User: What chemical problem does this site pose for a binder?

Reply: The target, the SseB protein N-terminal domain-containing protein from Actinomycetes, presents exposed strand edges, greasy patches and scattered charges. A binder has to satisfy backbone hydrogen bonds and cover nonpolar surface while accommodating those charges. All structures and outcomes here are computational estimates, and none has been measured.

User: Here are the sequences.

Target: MSSPDSGRPLPHSLDAPADDGLPDPGLEQAIGEWATASGDTSGHQRAVIEAFRIARLYVPAVSPERDRIGMVALRREDGMTAIALFTSIDRLTAWKPEARPLPHLGSVVAAMAKEDGHTMCVIDIDGPITATLPIEAILAD

Starting minibinder: NARFSIGDDSADPRRRWRPYVVPAADLSDERSVRRFERRVRRMLGERDAEAALAFLYEKLAEYRAALAQ

Computed backbone of the complex, before any changes:
Amino acid sequence: MSSPDSGRPLPHSLDAPADDGLPDPGLEQAIGEWATASGDTSGHQRAVIEAFRIARLYVPAVSPERDRIGMVALRREDGMTAIALFTSIDRLTAWKPEARPLPHLGSVVAAMAKEDGHTMCVIDIDGPITATLPIEAILAD
Amino acid sequence: NARFSIGDDSADPRRRWRPYVVPAADLSDERSVRRFERRVRRMLGERDAEAALAFLYEKLAEYRAALAQ
């Protein structure tokens, strides 16, 4: 017997609906449609934003020192910062195997990221399709 | 403007995202732990936060035990 996979939902508060560690289907589809679109993509971007708000995403937690918990974020040389988010446990693990996935609702994680001073969300960095969304677009409306 | 992006394969190193760690909690400092836990509860709600924190602390305990070898 072994414990459930570290990326599987805990039986308690995550039972309904079950968190299977896989991409939210609506968000996955919206990102895929945006990735293959040509011409005016403003409608595709709106569809991704709407799907993101109600999707479950994973945030990478780490322990860089013995008694410290951190979260992996992203920065560029121009000073801009972003929260790193993953649609699936596998995509997070492939990017940073030492990180532990923490599930969050997209709308909640965007609010958290704004509080931390981030301006962007980067979804699935180094993954099959990387999408970057402005936090202000997620929080609008 | 380039704020929305998909399938980004830019070669410009100034626009590349580089990972860095944002401190979230100092487990040796009870005040910091309470602050971290309040934040998780605010973001996830009480029930989901309790499960996520229990999972995280379990994995950190395993990690710390491995380091003590």
């Amino acid at each position: 017997m072994s414990s459930p996979d570290s990326g599987r939902p805990l039986p308690h508060s995550l039972d309904a609906p079950a968190d299977d560690g896989l991409p939210d289907p609506g968000l996955e589809q919206a990102i895929g449609e945006w990735a293959t679109a040509s011409g005016d993509t403003s409608g595709h971007q709106r569809a991704v934003i709407e799907a993101f708000r109600i999707a479950r995403l994973y945030v990478p937690a780490v322990s860089p020192e013995r008694d410290r918990i951190g979260m992996v974020a992203l920065r560029r040389e121009d000073g801009m910062t972003a929260i790193a988010l993953f649609t699936s446990i596998d995509r997070l693990t492939a990017w940073k195997p030492e990180a532990r996935p923490l599930p969050h609702l997209g709308s909640v994680v965007a609010a958290m990221a704004k509080e931390d001073g981030h301006t962007m969300c980067v979804i699935d960095i180094d993954g099959p399709i990387t999408a970057t969304l402005p936090i202000e677009a997620i929080l609008a409306d | 403007n380039a704020r929305f992006s998909i399938g980004d394969d830019s070669a410009d190193p100034r626009r590349r995202w580089r990972p860095y760690v944002v401190p979230a909690a100092d487990l040796s400092d009870e005040r910091s732990v309470r602050r971290f836990e309040r934040r998780v509860r605010r973001m996830l709600g009480e029930r989901d936060a309790e499960a996520a924190l229990a999972f995280l602390y379990e994995k950190l305990a395993e990690y710390r035990a491995a380091l003590a070898q």

Mutations always refer to the binder. What does I6V do?

Reply: I6 sits in a loop, against target I31, W34, A35 and I129. No real change is predicted, so the start remains the working design. Valine keeps target W34 and A35 and trades I31 and I129 for A131, suggesting that either branched hydrophobe suits this patch.

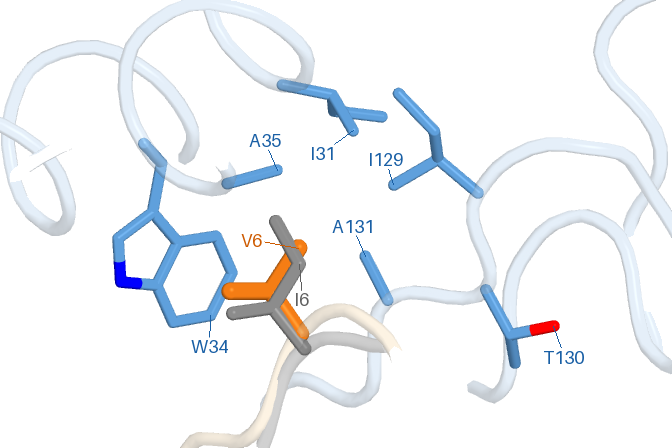
I6V near target I31, W34, A35 and I129, with the old side chain gray, the new one orange and target residues blue. Throughout, dashed lines are the polar contacts of just the one model drawn; a bond that most other predictions lack is treated as absent in the text.

User: What about R18L?

Reply: R18, in the binder's strand, pairs its backbone with target R75. The variant performs about the same in silico and is set aside. Leucine makes the same hydrogen bond, which probably explains why the side chain matters little.

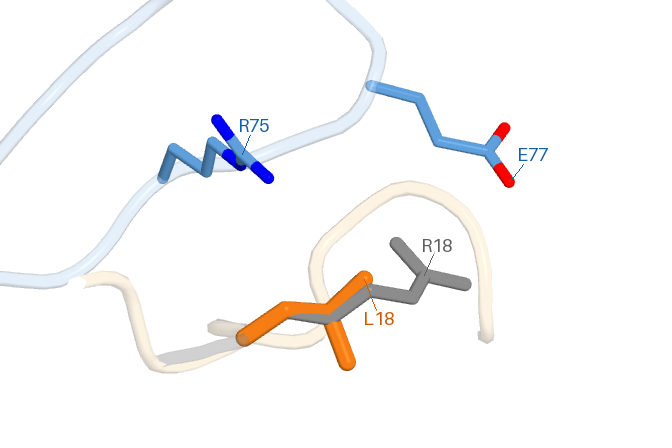
R18L beside target R75 and E77.

User: And R14Q?

Reply: Loop residue R14 only grazes target R76 and E77. Predicted binding holds level, and arginine stays. Glutamine brushes those two and target D78, while binder A25 loses its packing against target I69. Position 14 seems peripheral.

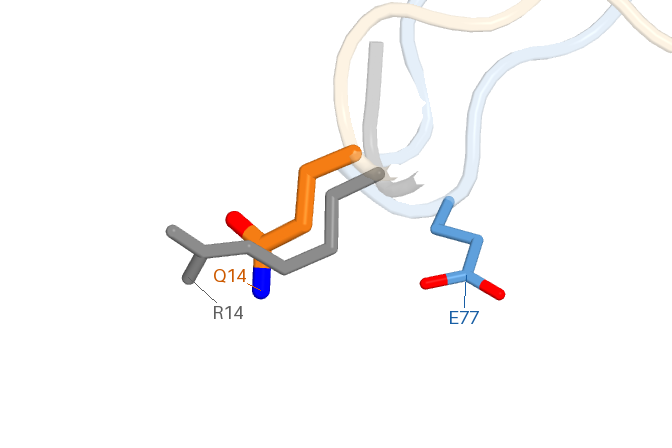
R14Q near target E77.

User: What happens with R47P?

Reply: R47, at the start of the second helix, makes faint contact with target H12. The variant is expected to bind about as well and is not kept. Proline has no lasting target contact, but there was little to lose, and helix beginnings often tolerate it.

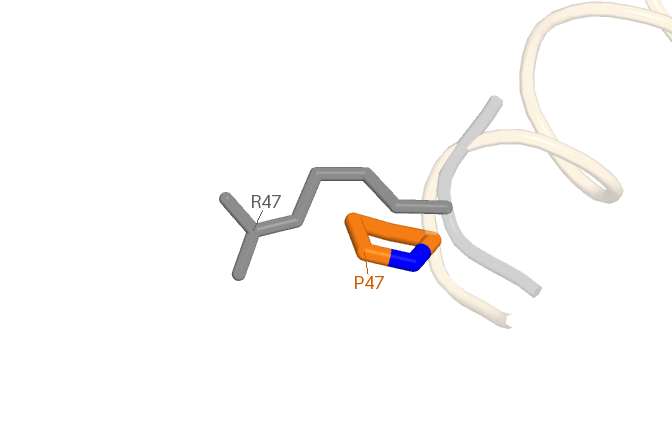
R47P, with the old binder overlaid on the new pose and no target residue near enough to draw.

User: How does Y20W fare?

Reply: Strand residue Y20 pairs its backbone with target A73 and lies against A73, L74, R75 and T81. The mutation brings a predicted gain and enters the working design. Tryptophan keeps the backbone bond and the packing against target A73, R75 and T81. Elsewhere, binder F55 meets target P101 and binder L56 meets target R100. A more hydrophobic side chain may suit this spot, though those distant contacts could contribute.

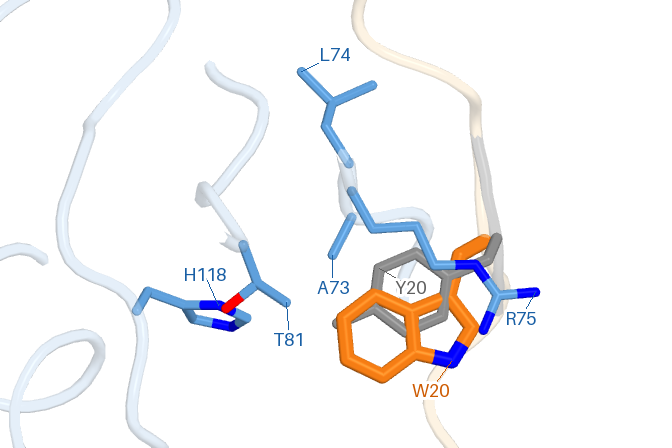
Y20W among target A73, L74, R75 and T81.

User: What does F55Y do on that background?

Reply: F55, in the second helix, touches target L10, P11, I89 and P101. The prediction hardly moves, so phenylalanine stays. Tyrosine retains only target P101, binder L56 leaves target R100, and binder I6 picks up target A131. The contacts do not explain why these losses cost so little.

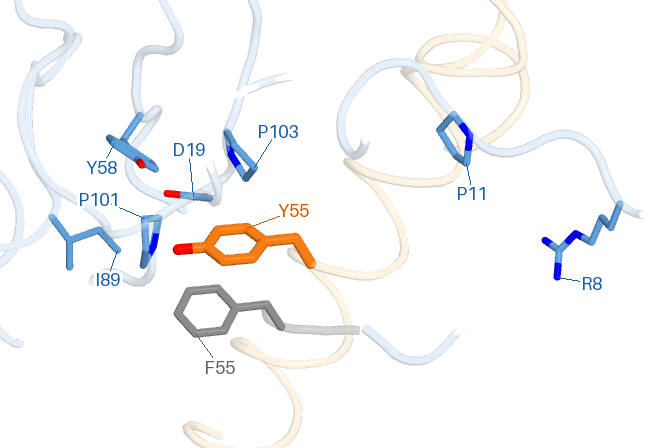
F55Y near target P11, I89 and P101.

User: And D48A?

Reply: D48, early in the second helix, just skims target S13. This variant underperforms in silico and is dropped. Alanine makes no stable contact, and packing disappears between binder A24, F55 and L56 and target M71, P101 and R100, respectively. Aspartate often stabilizes a helix's first turn, so the effect may be indirect.

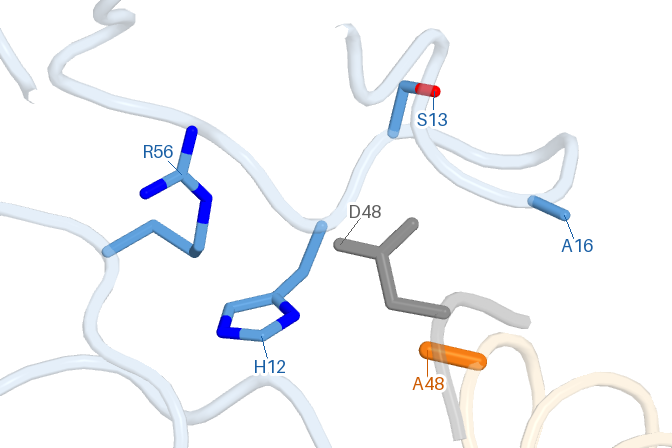
D48A near target H12, S13 and R56.

User: What about R39Y?

Reply: R39, in the first helix, rests on target M112 and forms a salt bridge with target D116. The variant is expected to be a stronger binder and becomes the working design. Tyrosine keeps M112 but gives up the salt bridge. The pose shifts, bringing binder A2 onto target M120 and P134 while binder F55 and L56 shed contacts. Aromatic rings pair well with methionine, a plausible reason, although the new pose may also matter.

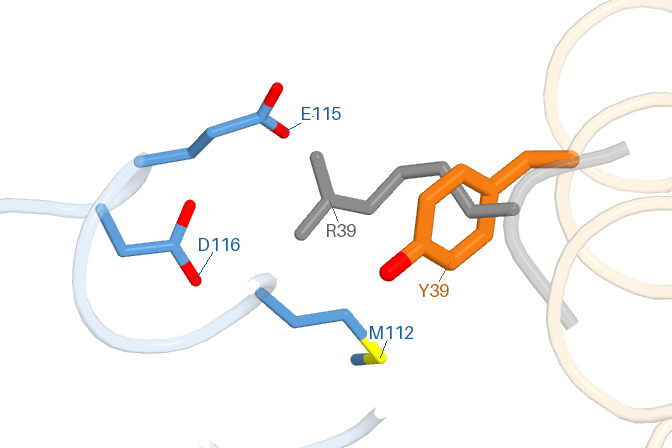
R39Y beside target M112, E115 and D116.

User: What if position 20 changes again, with W20L?

Reply: In the working design, W20 pairs with target A73, touches A73, L74, R75 and T81, and hydrogen-bonds to the L74 backbone. The variant outperforms that design in silico, so leucine is carried forward. It keeps only the A73 backbone bond and packing against target R75. Farther along, binder A25 and F36 settle onto target I69 and binder L27 onto target R68, though some strand packing is lost. Size alone cannot explain tryptophan beating tyrosine and leucine then beating tryptophan. Nonpolar character and the seating of the whole strand may count for more.

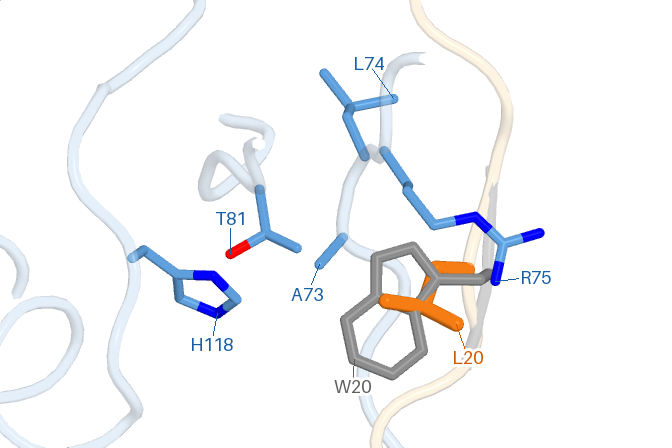
W20L among target A73, L74, R75 and T81.

User: How about K59H?

Reply: K59, in the second helix, lies against target S63 and I69. A large loss is predicted, and lysine stays. The pose shifts, histidine only brushes target D19, and binder A25 loses both its backbone bond and its packing with target I69. Lysine's long, flexible chain probably fits here in a way that a short ring cannot.

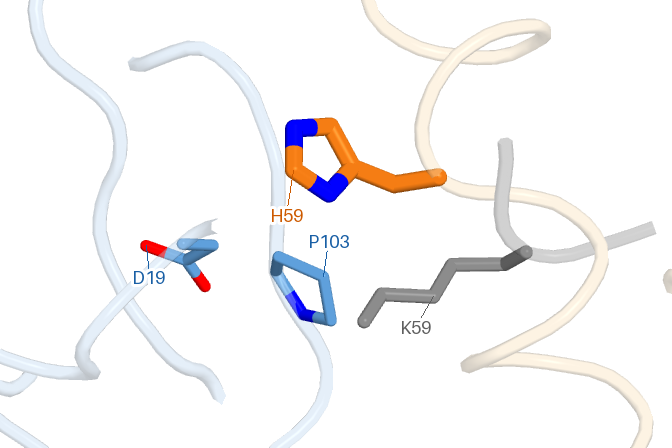
K59H near target D19 and P103, with the old binder overlaid on the new pose.

User: And R14L?

Reply: R14 now makes just a glancing contact with target E77. The two designs come out about even in silico, so the working design stands. Leucine packs against E77, binder R15 meets target R76, and binder R18 forms a salt bridge with E77. With arginine, glutamine and leucine all comparable, this position appears permissive.

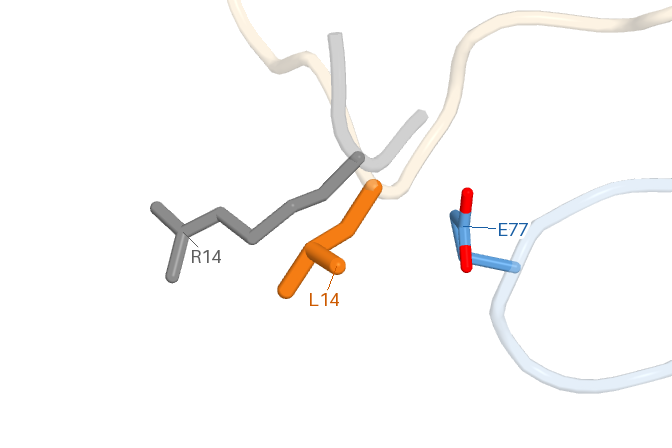
R14L next to target E77.

User: What does Y63D do?

Reply: Y63, in the second helix, leans on the target loop at R66 and D67. The variant is expected to be a much weaker binder and is discarded. In a shifted pose, aspartate forms a salt bridge with target R100, while binder L27 loses target R68 and binder Y39 loses the hydrogen bond it makes to target E115 in the working design. Replacing a broad ring with a negative charge near target D67 likely unseats this end.

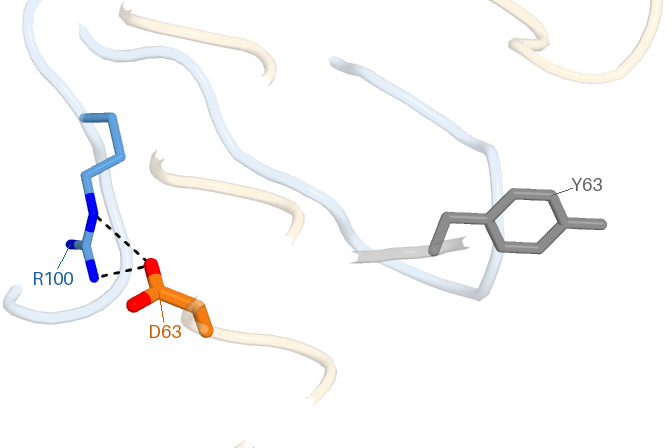
Y63D near target R100, with the old binder overlaid on the new pose.

User: What about Y39Q?

Reply: Y39 covers target M112 and hydrogen-bonds to target E115. The mutation causes a steep predicted loss, so tyrosine remains. Glutamine finds no steady partner, and binder L56 comes off target I69. Arginine and tyrosine both reach M112 and an acidic neighbor, whereas glutamine is probably too short and polar to do the same.

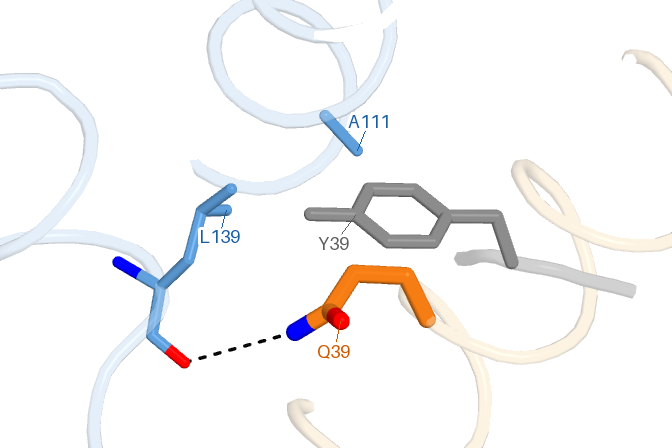
Y39Q near target A111 and L139, with the old binder overlaid on the new pose.

User: How does A51V compare?

Reply: A51, in the second helix, touches target P103. Predicted binding is essentially unchanged, and alanine is retained. Valine touches the same proline, and binder D48 gains a salt bridge with target R56. There seems to be room for a little more bulk, without any clear reward.

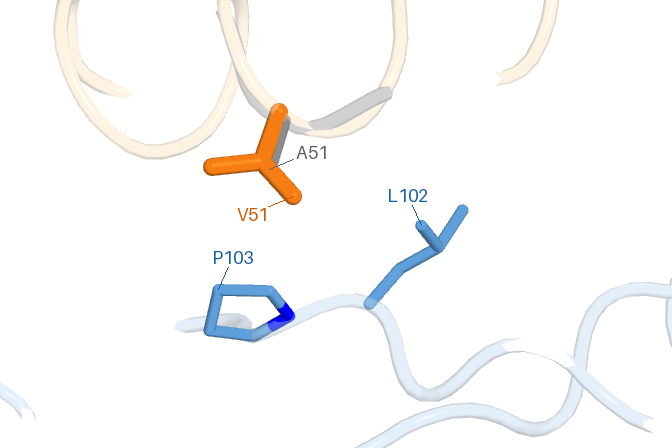
A51V beside target L102 and P103.

User: And E58K?

Reply: E58, on the same helix, forms a salt bridge with target R100. The variant underperforms badly in silico and is not adopted. Lysine puts a positive charge beside that arginine, and binder A25, L27 and Y39 lose contacts with target I69, R68 and E115, respectively. Turning attraction into repulsion is the likely cause.

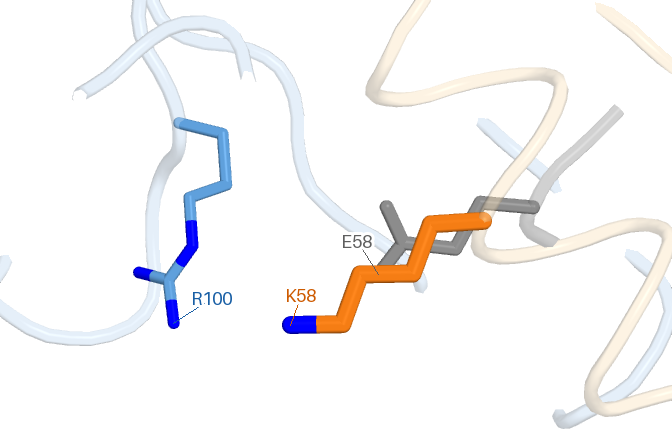
E58K beside target R100.

User: What happens with A66Y?

Reply: Binder A66, late in the second helix, sits against target R66. The predicted loss is large, so alanine stays. Tyrosine holds no lasting contact, and binder A25, L27 and Y39 lose those same three contacts. The ring may be too bulky for such a close approach to the target loop.

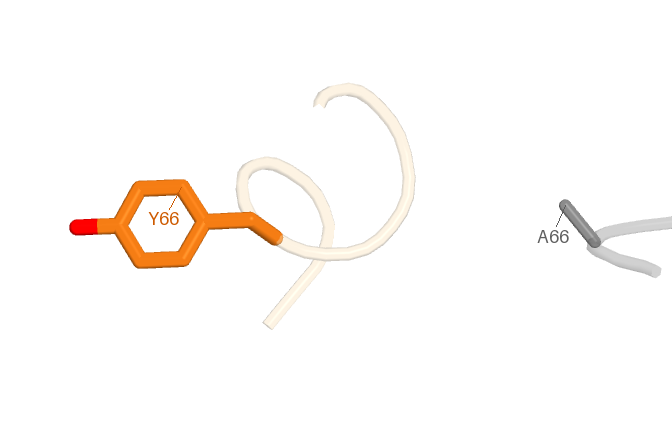
A66Y, with the old binder overlaid on the new pose and no target residue near enough to draw.

User: What about A25P?

Reply: Strand residue A25 packs against target I69 and pairs with its backbone. This variant is expected to be a far weaker binder and is left behind. Proline still touches I69, but the hydrogen bond is gone. Proline has no amide hydrogen to donate, which probably disrupts the strand pairing.

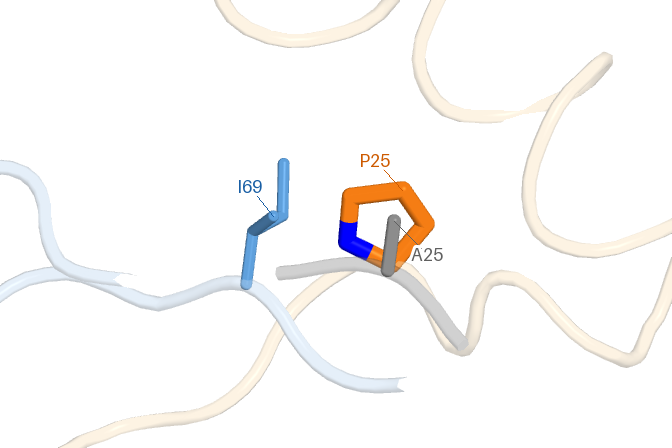
A25P against target I69.

User: Which design comes out best overall?

Reply: The one carrying Y20L/R39Y, with position 20 reached by way of tryptophan. It is expected to be a much stronger binder than the start, and its interface is predicted with confidence.

Final design: NARFSIGDDSADPRRRWRPLVVPAADLSDERSVRRFERYVRRMLGERDAEAALAFLYEKLAEYRAALAQ

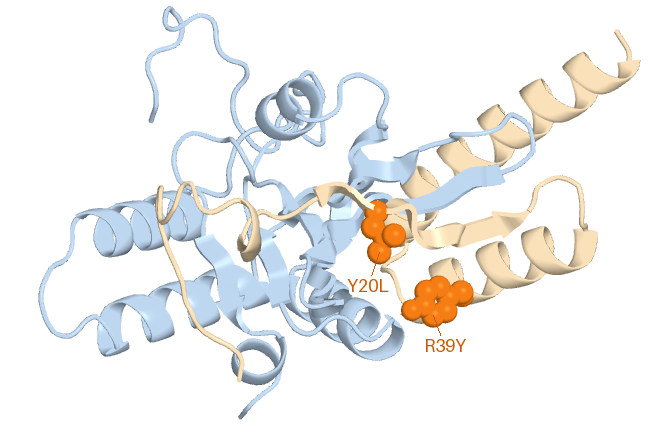
The final complex, with the target pale blue, the binder pale orange and the Y20L/R39Y side chains as orange spheres.

User: So what does this target want from a binder?

Reply: The predictions favor extensive backbone pairing. Binder residues 18 to 27 run along the target from R75 to D67, and binder S5 and G7 pair with target T132 and T130. Hydrophobic side chains fill in around this framework: binder F4 and a branched residue at 6 by target W34, and binder W17 by target L74, M80 and V122. F4 and W17 are never varied, so their importance is inferred from contacts alone.

Among the residues tried, the predictions prefer leucine at binder position 20 and tyrosine at 39, where it reaches target M112 and E115. Along the second helix, they favor aspartate at 48, an acid at 58 facing target R100, a long lysine at 59 against target S63 and I69, an aromatic ring at 63 and a small residue at 66. Binder positions 14, 18, 47, 51 and 55 tolerate the substitutions tried.

They disfavor proline at binder position 25, glutamine at 39, alanine at 48, a positive charge at 58, histidine at 59, aspartate at 63 and bulk at 66. Most of these also disturb the binder's hold on target D67 to I69, which appears to be the contact most worth protecting.